# Minibinder variants against ferrous iron transport protein A

The target was ferrous iron transport protein A from Streptomyces, possibly a single domain of it.

Target sequence: MPSLNDSRPGTTVRITGIEPGRAGGSRRRLLEFGFVPGADVTVIARGATGGLLVGLGDARVALDSRTAGRLRWSR

Starting binder sequence: SNNYPLNEPPGILTFTEKELKELVEMVKEGKSEKEIIKKIEEIALKNGDFRGRPPSKRRLSPDVLKAIIEILKMLLAAL

Structure prediction before any mutation:
Amino acid sequence: MPSLNDSRPGTTVRITGIEPGRAGGSRRRLLEFGFVPGADVTVIARGATGGLLVGLGDARVALDSRTAGRLRWSR
Amino acid sequence: SNNYPLNEPPGILTFTEKELKELVEMVKEGKSEKEIIKKIEEIALKNGDFRGRPPSKRRLSPDVLKAIIEILKMLLAAL
């Protein structure tokens, strides 16, 4: 099941869910930023070390690889 | 209910398009990594990305900072 770490720059994907993080990472915070099921996320750029910049509505959102790995999507 | 965030630093930052362009311009101008990090932290504070954190806990994870700086350099190179 793909996460945002599997996404390609230049694509738009639809969020399907949020995996739990280690030590209970903040699912609520991700939801508050708008990473809700059904949200369309545009992948803008990926750093060589795994970081990701995405577009979510009018916002530009930078994610570390651990957070991006929790955000599942489908085409 | 105590809503104080867990001890983990934030793994997510938000920017406006203007703020992102300002950061890319700082990279183009040759600003130091420390100067760019300071600006990123100022933006994060303004945008509420440290919500619920006392001033002593308003630090970004090194992984997020590294990712942002790499991406800013990639965006600049694409111009």

All structures were computer models, and all outcomes were predicted from them rather than measured.

## The binder's strand and the loop before it

Trial 1 changed G to M at position 11 and I to F at position 12, and scored level with the template (the best design so far, initially the starting sequence). M11 rested against target S26, R29 and T67 but lacked the glycine's backbone hydrogen bond to target D64. F12 stayed on the hydrophobic patch of target F33, V61 and L63, exchanging F35 for L30. Gains and losses may have cancelled, and neither edit was kept.

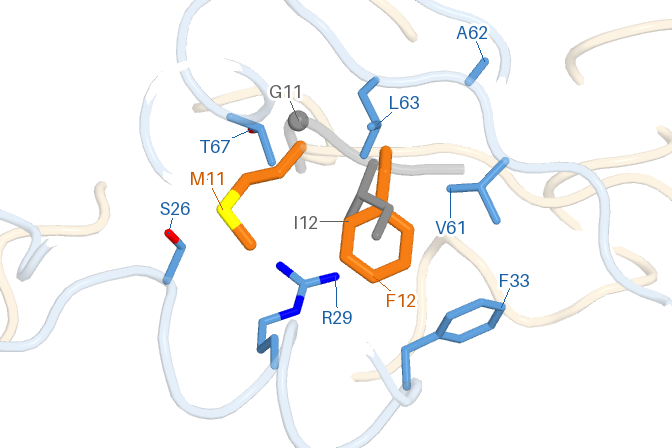
G to M at 11 and I to F at 12 by target S26, R29, F33 and V61, with old side chains gray, new ones orange and target residues blue. Only one of the repeated predictions is pictured each time, with dashes for its possible hydrogen bonds; the text counts only contacts that most of the models share.

## The binder's third helix

In trial 2, K to R at position 66 made no appreciable difference and was dropped. Both long, positive side chains lay against T49 in a target loop.

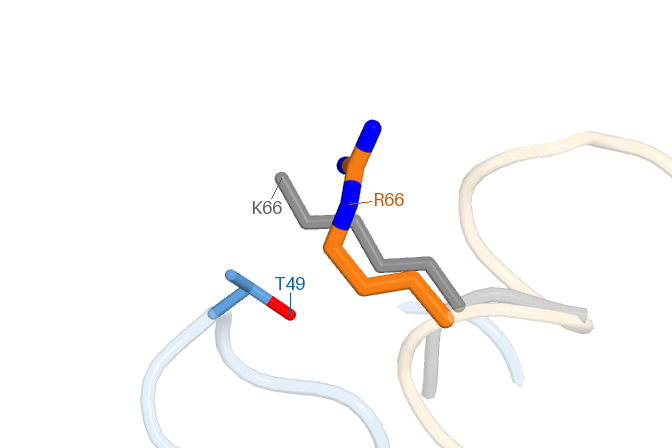
K to R at 66, beside target T49.

With E to L at position 70 in trial 3, the modelled interface deteriorated. E70 had hydrogen-bonded to the backbone of target A48 and T49 and to the T49 side chain, whereas leucine could only lean on T49. Losing those bonds probably outweighed the new packing of binder M74 and L75 on target G47 and A45. The template retained E70.

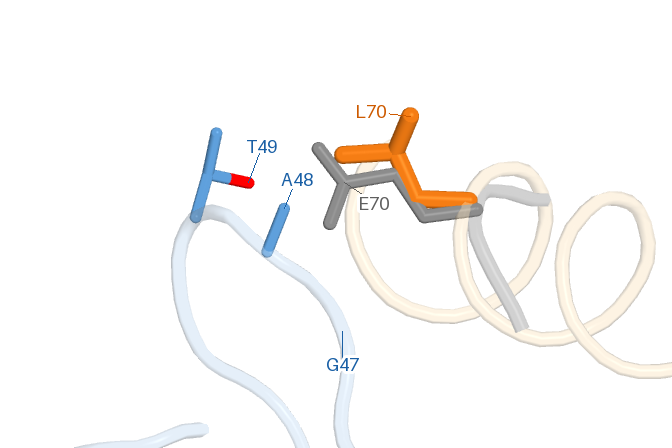
E to L at 70, with target G47, A48 and T49.

Trial 4, V to L at position 64, scored far above the template. Valine had touched target D64, while the longer leucine also reached A62, on the target strand that paired with the binder's own. Covering that junction with a nonpolar side chain plausibly explained the gain, even though some contacts elsewhere were lost. This variant became the template.

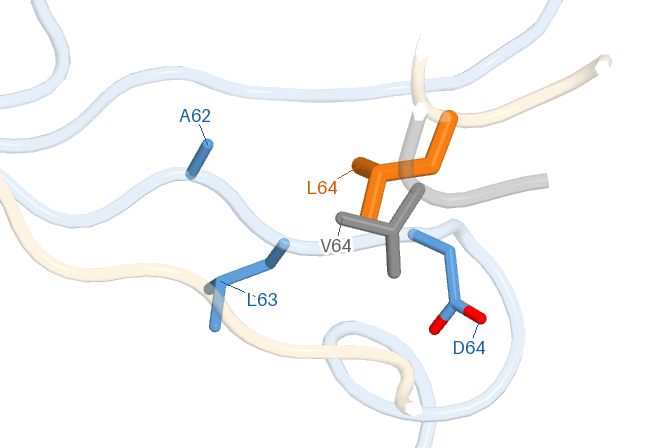
V to L at 64, with target A62, L63 and D64.

## The binder's N-terminal loop and third helix

Changing N to R at position 3 in trial 5 left the score essentially unmoved. Asparagine had only grazed target G24, G25 and S26, and arginine likewise skimmed G24 and S26 without finding an acidic partner. The edit was not retained.

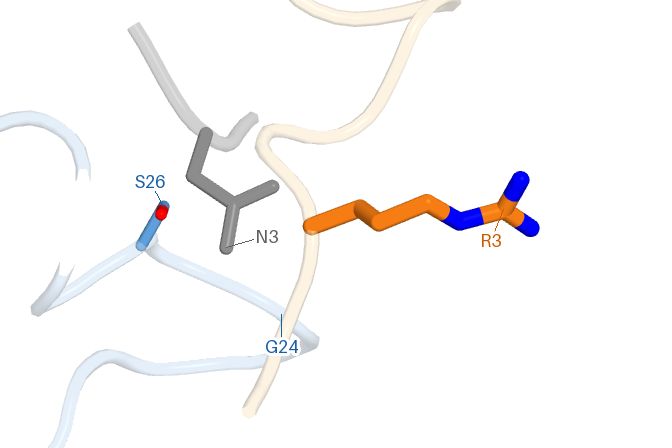
N to R at 3 near target G24 and S26, with the old binder overlaid on the new pose.

Trial 6, N to Q at position 3, was also on a par with the template and was set aside. Glutamine made no lasting contact with the target, suggesting that this side chain contributed little in this template.

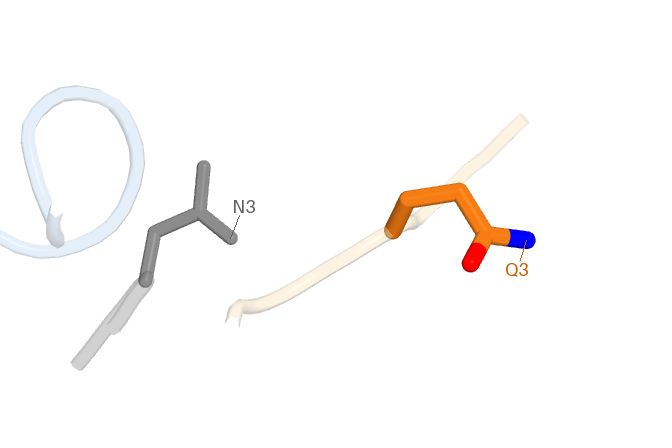
N to Q at 3, with the old binder overlaid on the new pose and no target residue near enough to draw.

Trial 7 combined I to K at position 68 with E to H at position 70 and was far inferior by the score. The variant could not be placed reliably on the target, so its contacts were unknown. In the template, I68 had rested on target A62 and E70 had bonded to the backbone of target A48. Burying a charge and removing a carboxylate could each have hurt, but their effects could not be separated. Both edits were discarded.

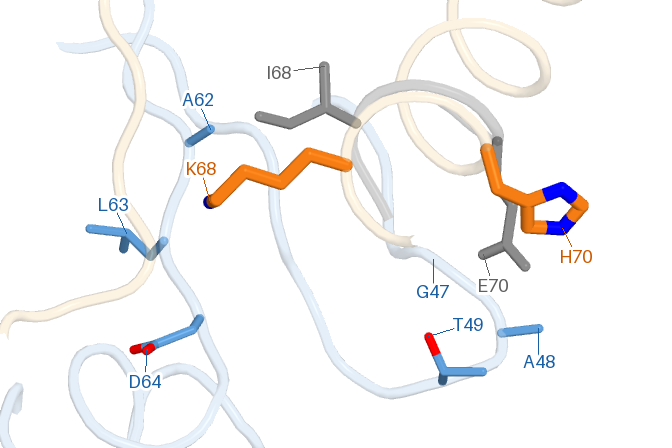
I to K at 68 and E to H at 70, laid onto the earlier pose near target A48, T49 and A62.

In trial 8, S to Y at position 1 was predicted to destabilize the complex. Serine had no stable partner, while tyrosine lay against target R28. That added contact did not explain the decline, and S1 stayed.

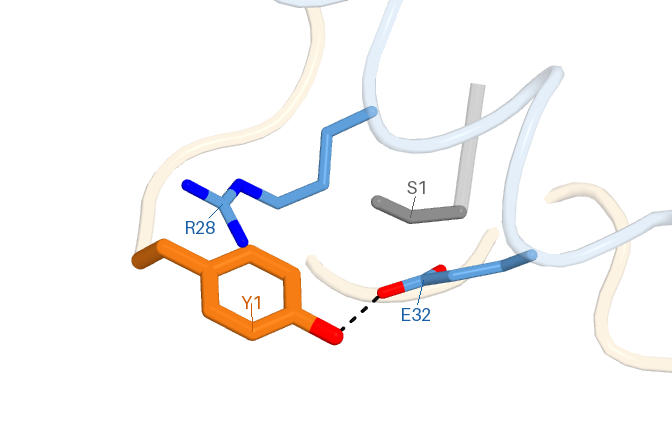
S to Y at 1 near target R28 and E32, with the old binder overlaid on the new pose.

## The binder's helices near target A45 and L53

The edits of trial 9 were M to I at position 74 and L to Q at position 79, and the modelled interface improved. Position 74 only brushed target A45 and R46 before and after, and position 79 had no persistent contact either way. Binder E70, however, regained hydrogen bonds to target T49 and packed against it, so the benefit may have been indirect. Neither edit could be credited alone, and both entered the template.

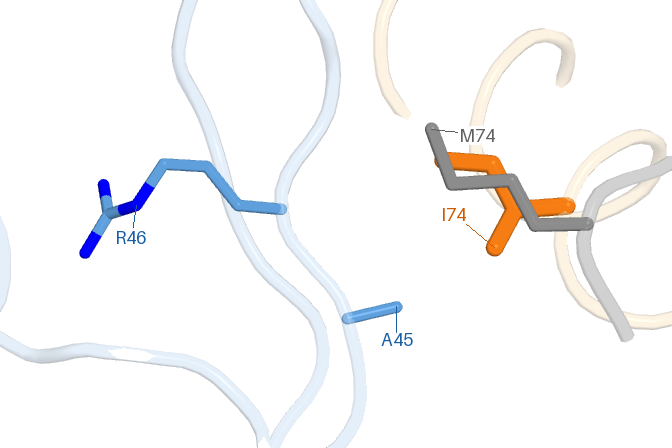
M to I at 74, near target A45 and R46.

Trial 10, L to M at position 20, scored about the same as this new template. Either residue reached from the binder's first helix to target L53 and R60, suggesting that a similarly sized hydrophobic side chain sufficed. L20 remained.

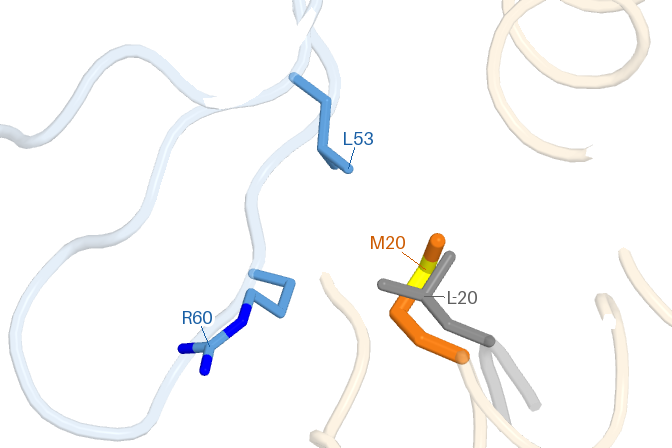
L to M at 20, with target L53 and R60.

Pairing K to E at position 18 with I to F at position 71 in trial 11 brought no clear change. Position 18 engaged the target in neither form. F71 kept the isoleucine's contacts with target A45, L52 and L53 and added R46, G47 and G51, but binder E70 lost its hydrogen bonds to target T49. The broader packing may have been offset by that loss, and neither edit was adopted.

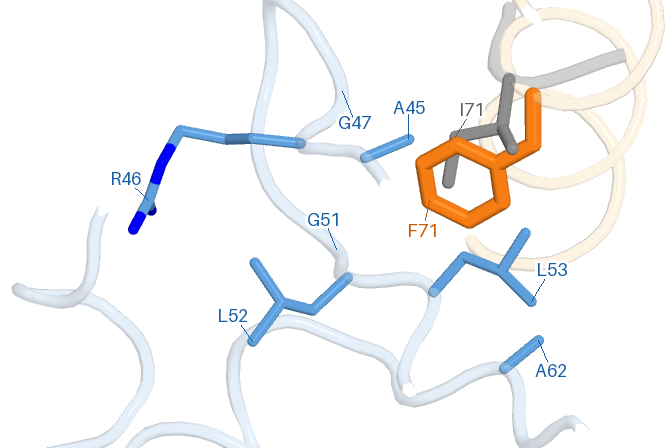
I to F at 71, among target A45, R46, G47, G51, L52 and L53.

## The binder's loops and the strand junction

Trial 12 introduced G to E at position 11 and I to V at position 71, and roughly tied with the template. E11 formed a salt bridge with target R70 and touched T67, but gave up the glycine's backbone hydrogen bonds to target D64 and T67. The smaller V71 held target A45 and L53 while losing L52. This apparently even trade was not carried forward.

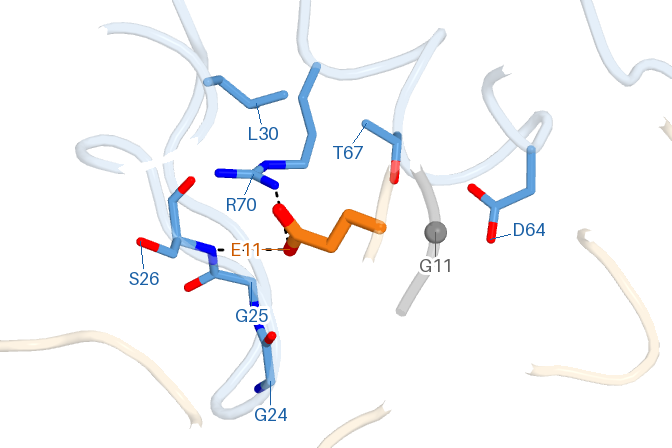
G to E at 11, with target S26, D64, T67 and R70.

D to V at position 49, in trial 13, was superior by the score. Both residues made only glancing contact with target R29 and F33, so local packing did not account for the result. Elsewhere, binder P5 settled on target A23 and binder S61 hydrogen-bonded to target D64, perhaps because the binder's loops had shifted. V49 joined the template.

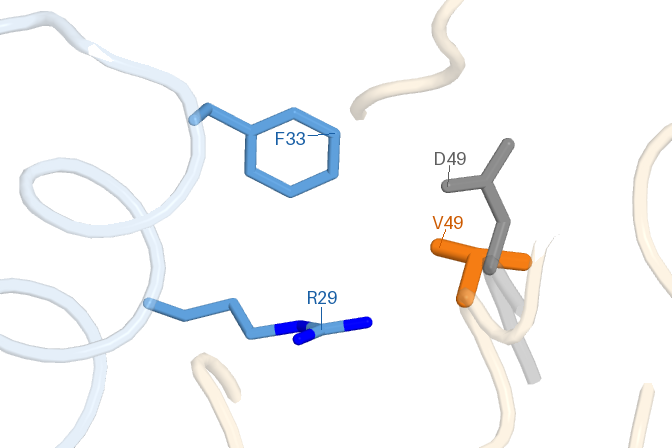
D to V at 49, near target R29 and F33.

In trial 14, L to Q at position 13 was neutral and was left out. Both residues made the same backbone hydrogen bond with target A62. Strands pair through their main chains, which probably explained the tolerance.

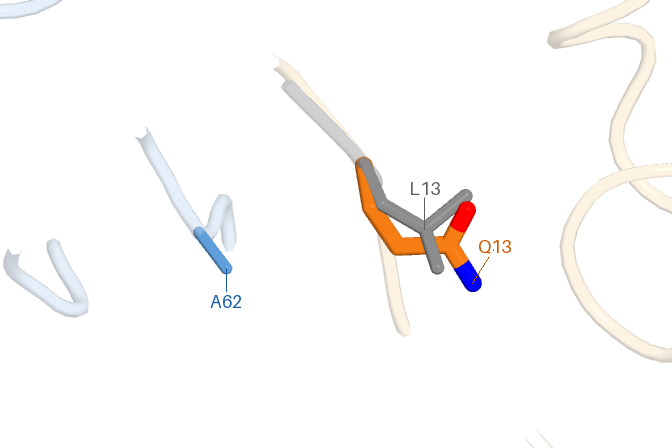
L to Q at 13, opposite target A62.

After T to V at position 14 in trial 15, the score held steady. Swapping a hydroxyl for a methyl preserved the contact with target F33 and added V61, while binder F15 gained packing on target L53, R60 and V61. These extra contacts brought no predicted advantage, so T14 stayed.

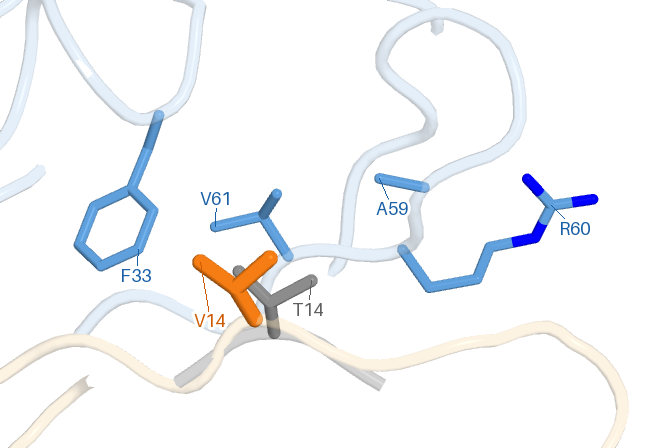
T to V at 14, with target F33, A59, R60 and V61.

Trial 16 changed V to S at position 49 and L to A at position 64, and scored far below the template. L64 had covered target A62, L63 and D64, but alanine held none of them, and S49 lost the light touch on target R29 and F33. Contacts made by binder P5, S61 and K66 also disappeared. Given trial 4, shortening residue 64 was a likely cause, though the serine may have shared the blame. Neither edit was kept.

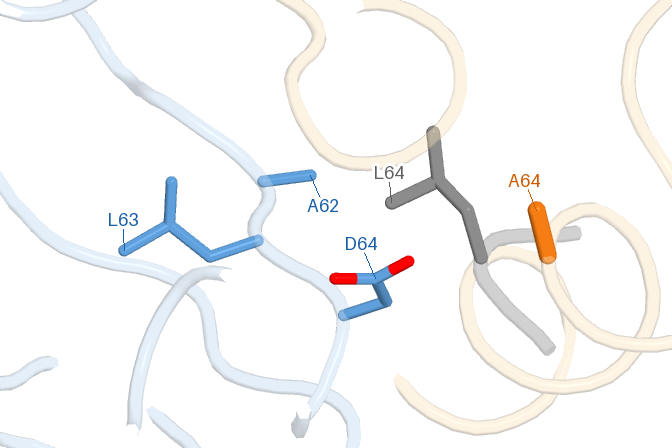
L to A at 64, with target A62, L63 and D64.

With N to Y at position 3, trial 17 came out comparable to the template. By then N3 had a backbone hydrogen bond to target S26 and lay against R29, whereas tyrosine merely grazed target G25. Binder P5 also left target A23. These contacts therefore seemed dispensable, and the template stood.

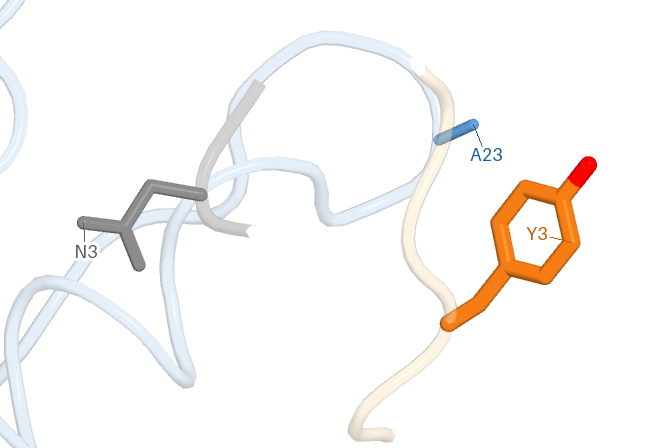
N to Y at 3 with target A23, showing the old binder overlaid on the new pose.

Trial 18 paired N to P at position 2 with F to L at position 15, and the modelled interface neither improved nor deteriorated noticeably. Position 2 lost only a faint contact with target G25, and L15 preserved the backbone hydrogen bond to target R60, so the aromatic ring appeared unnecessary. Neither edit was taken up.

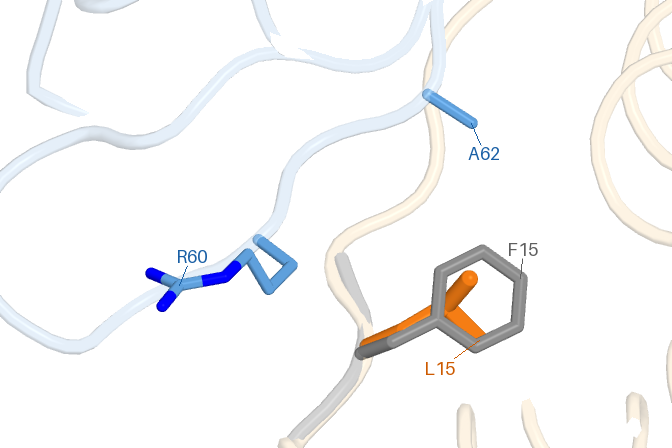
F to L at 15, with target R60 and A62.

## The whole interface

The best design was that of trial 13, which scored far above the start and had a confidently modelled interface. It carried D to V at position 49, V to L at position 64, M to I at position 74 and L to Q at position 79.

Final binder sequence: SNNYPLNEPPGILTFTEKELKELVEMVKEGKSEKEIIKKIEEIALKNGVFRGRPPSKRRLSPDLLKAIIEILKILLAAQ

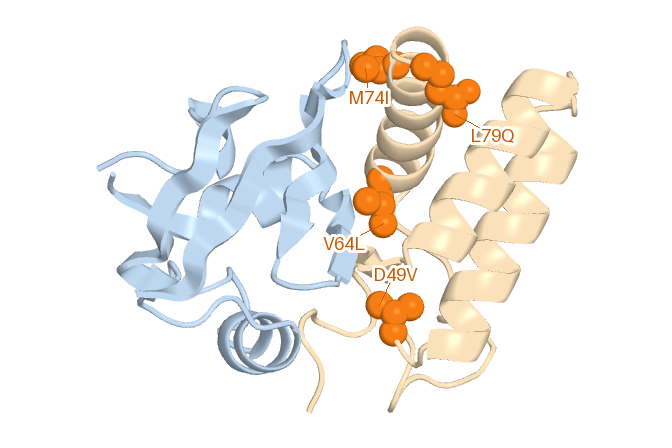
The final complex, with the target pale blue, the binder pale orange and side chains that differ from the start as orange spheres.

The predictions favored a binder whose backbone at positions 11, 13 and 15 paired with target D64, A62 and R60, with some freedom in those side chains. Hydrophobic residues flanked this pairing: binder 12 on target F33, V61 and L63, binder 20 and 71 on target L53, and binder 68 on target A62. Salt bridges from binder E17 to target R60 and binder R51 to target E32 were present but untested.

The clearest preferences were for leucine at binder position 64, long enough to cover target A62 to D64, and glutamate at 70, able to hydrogen-bond to the target loop at A48 and T49. Binder V49 and the I74 and Q79 pair were also favored, for less evident reasons. The predictions argued against leucine at 70, tyrosine at 1, lysine at 68 together with histidine at 70, and alanine at 64 together with serine at 49.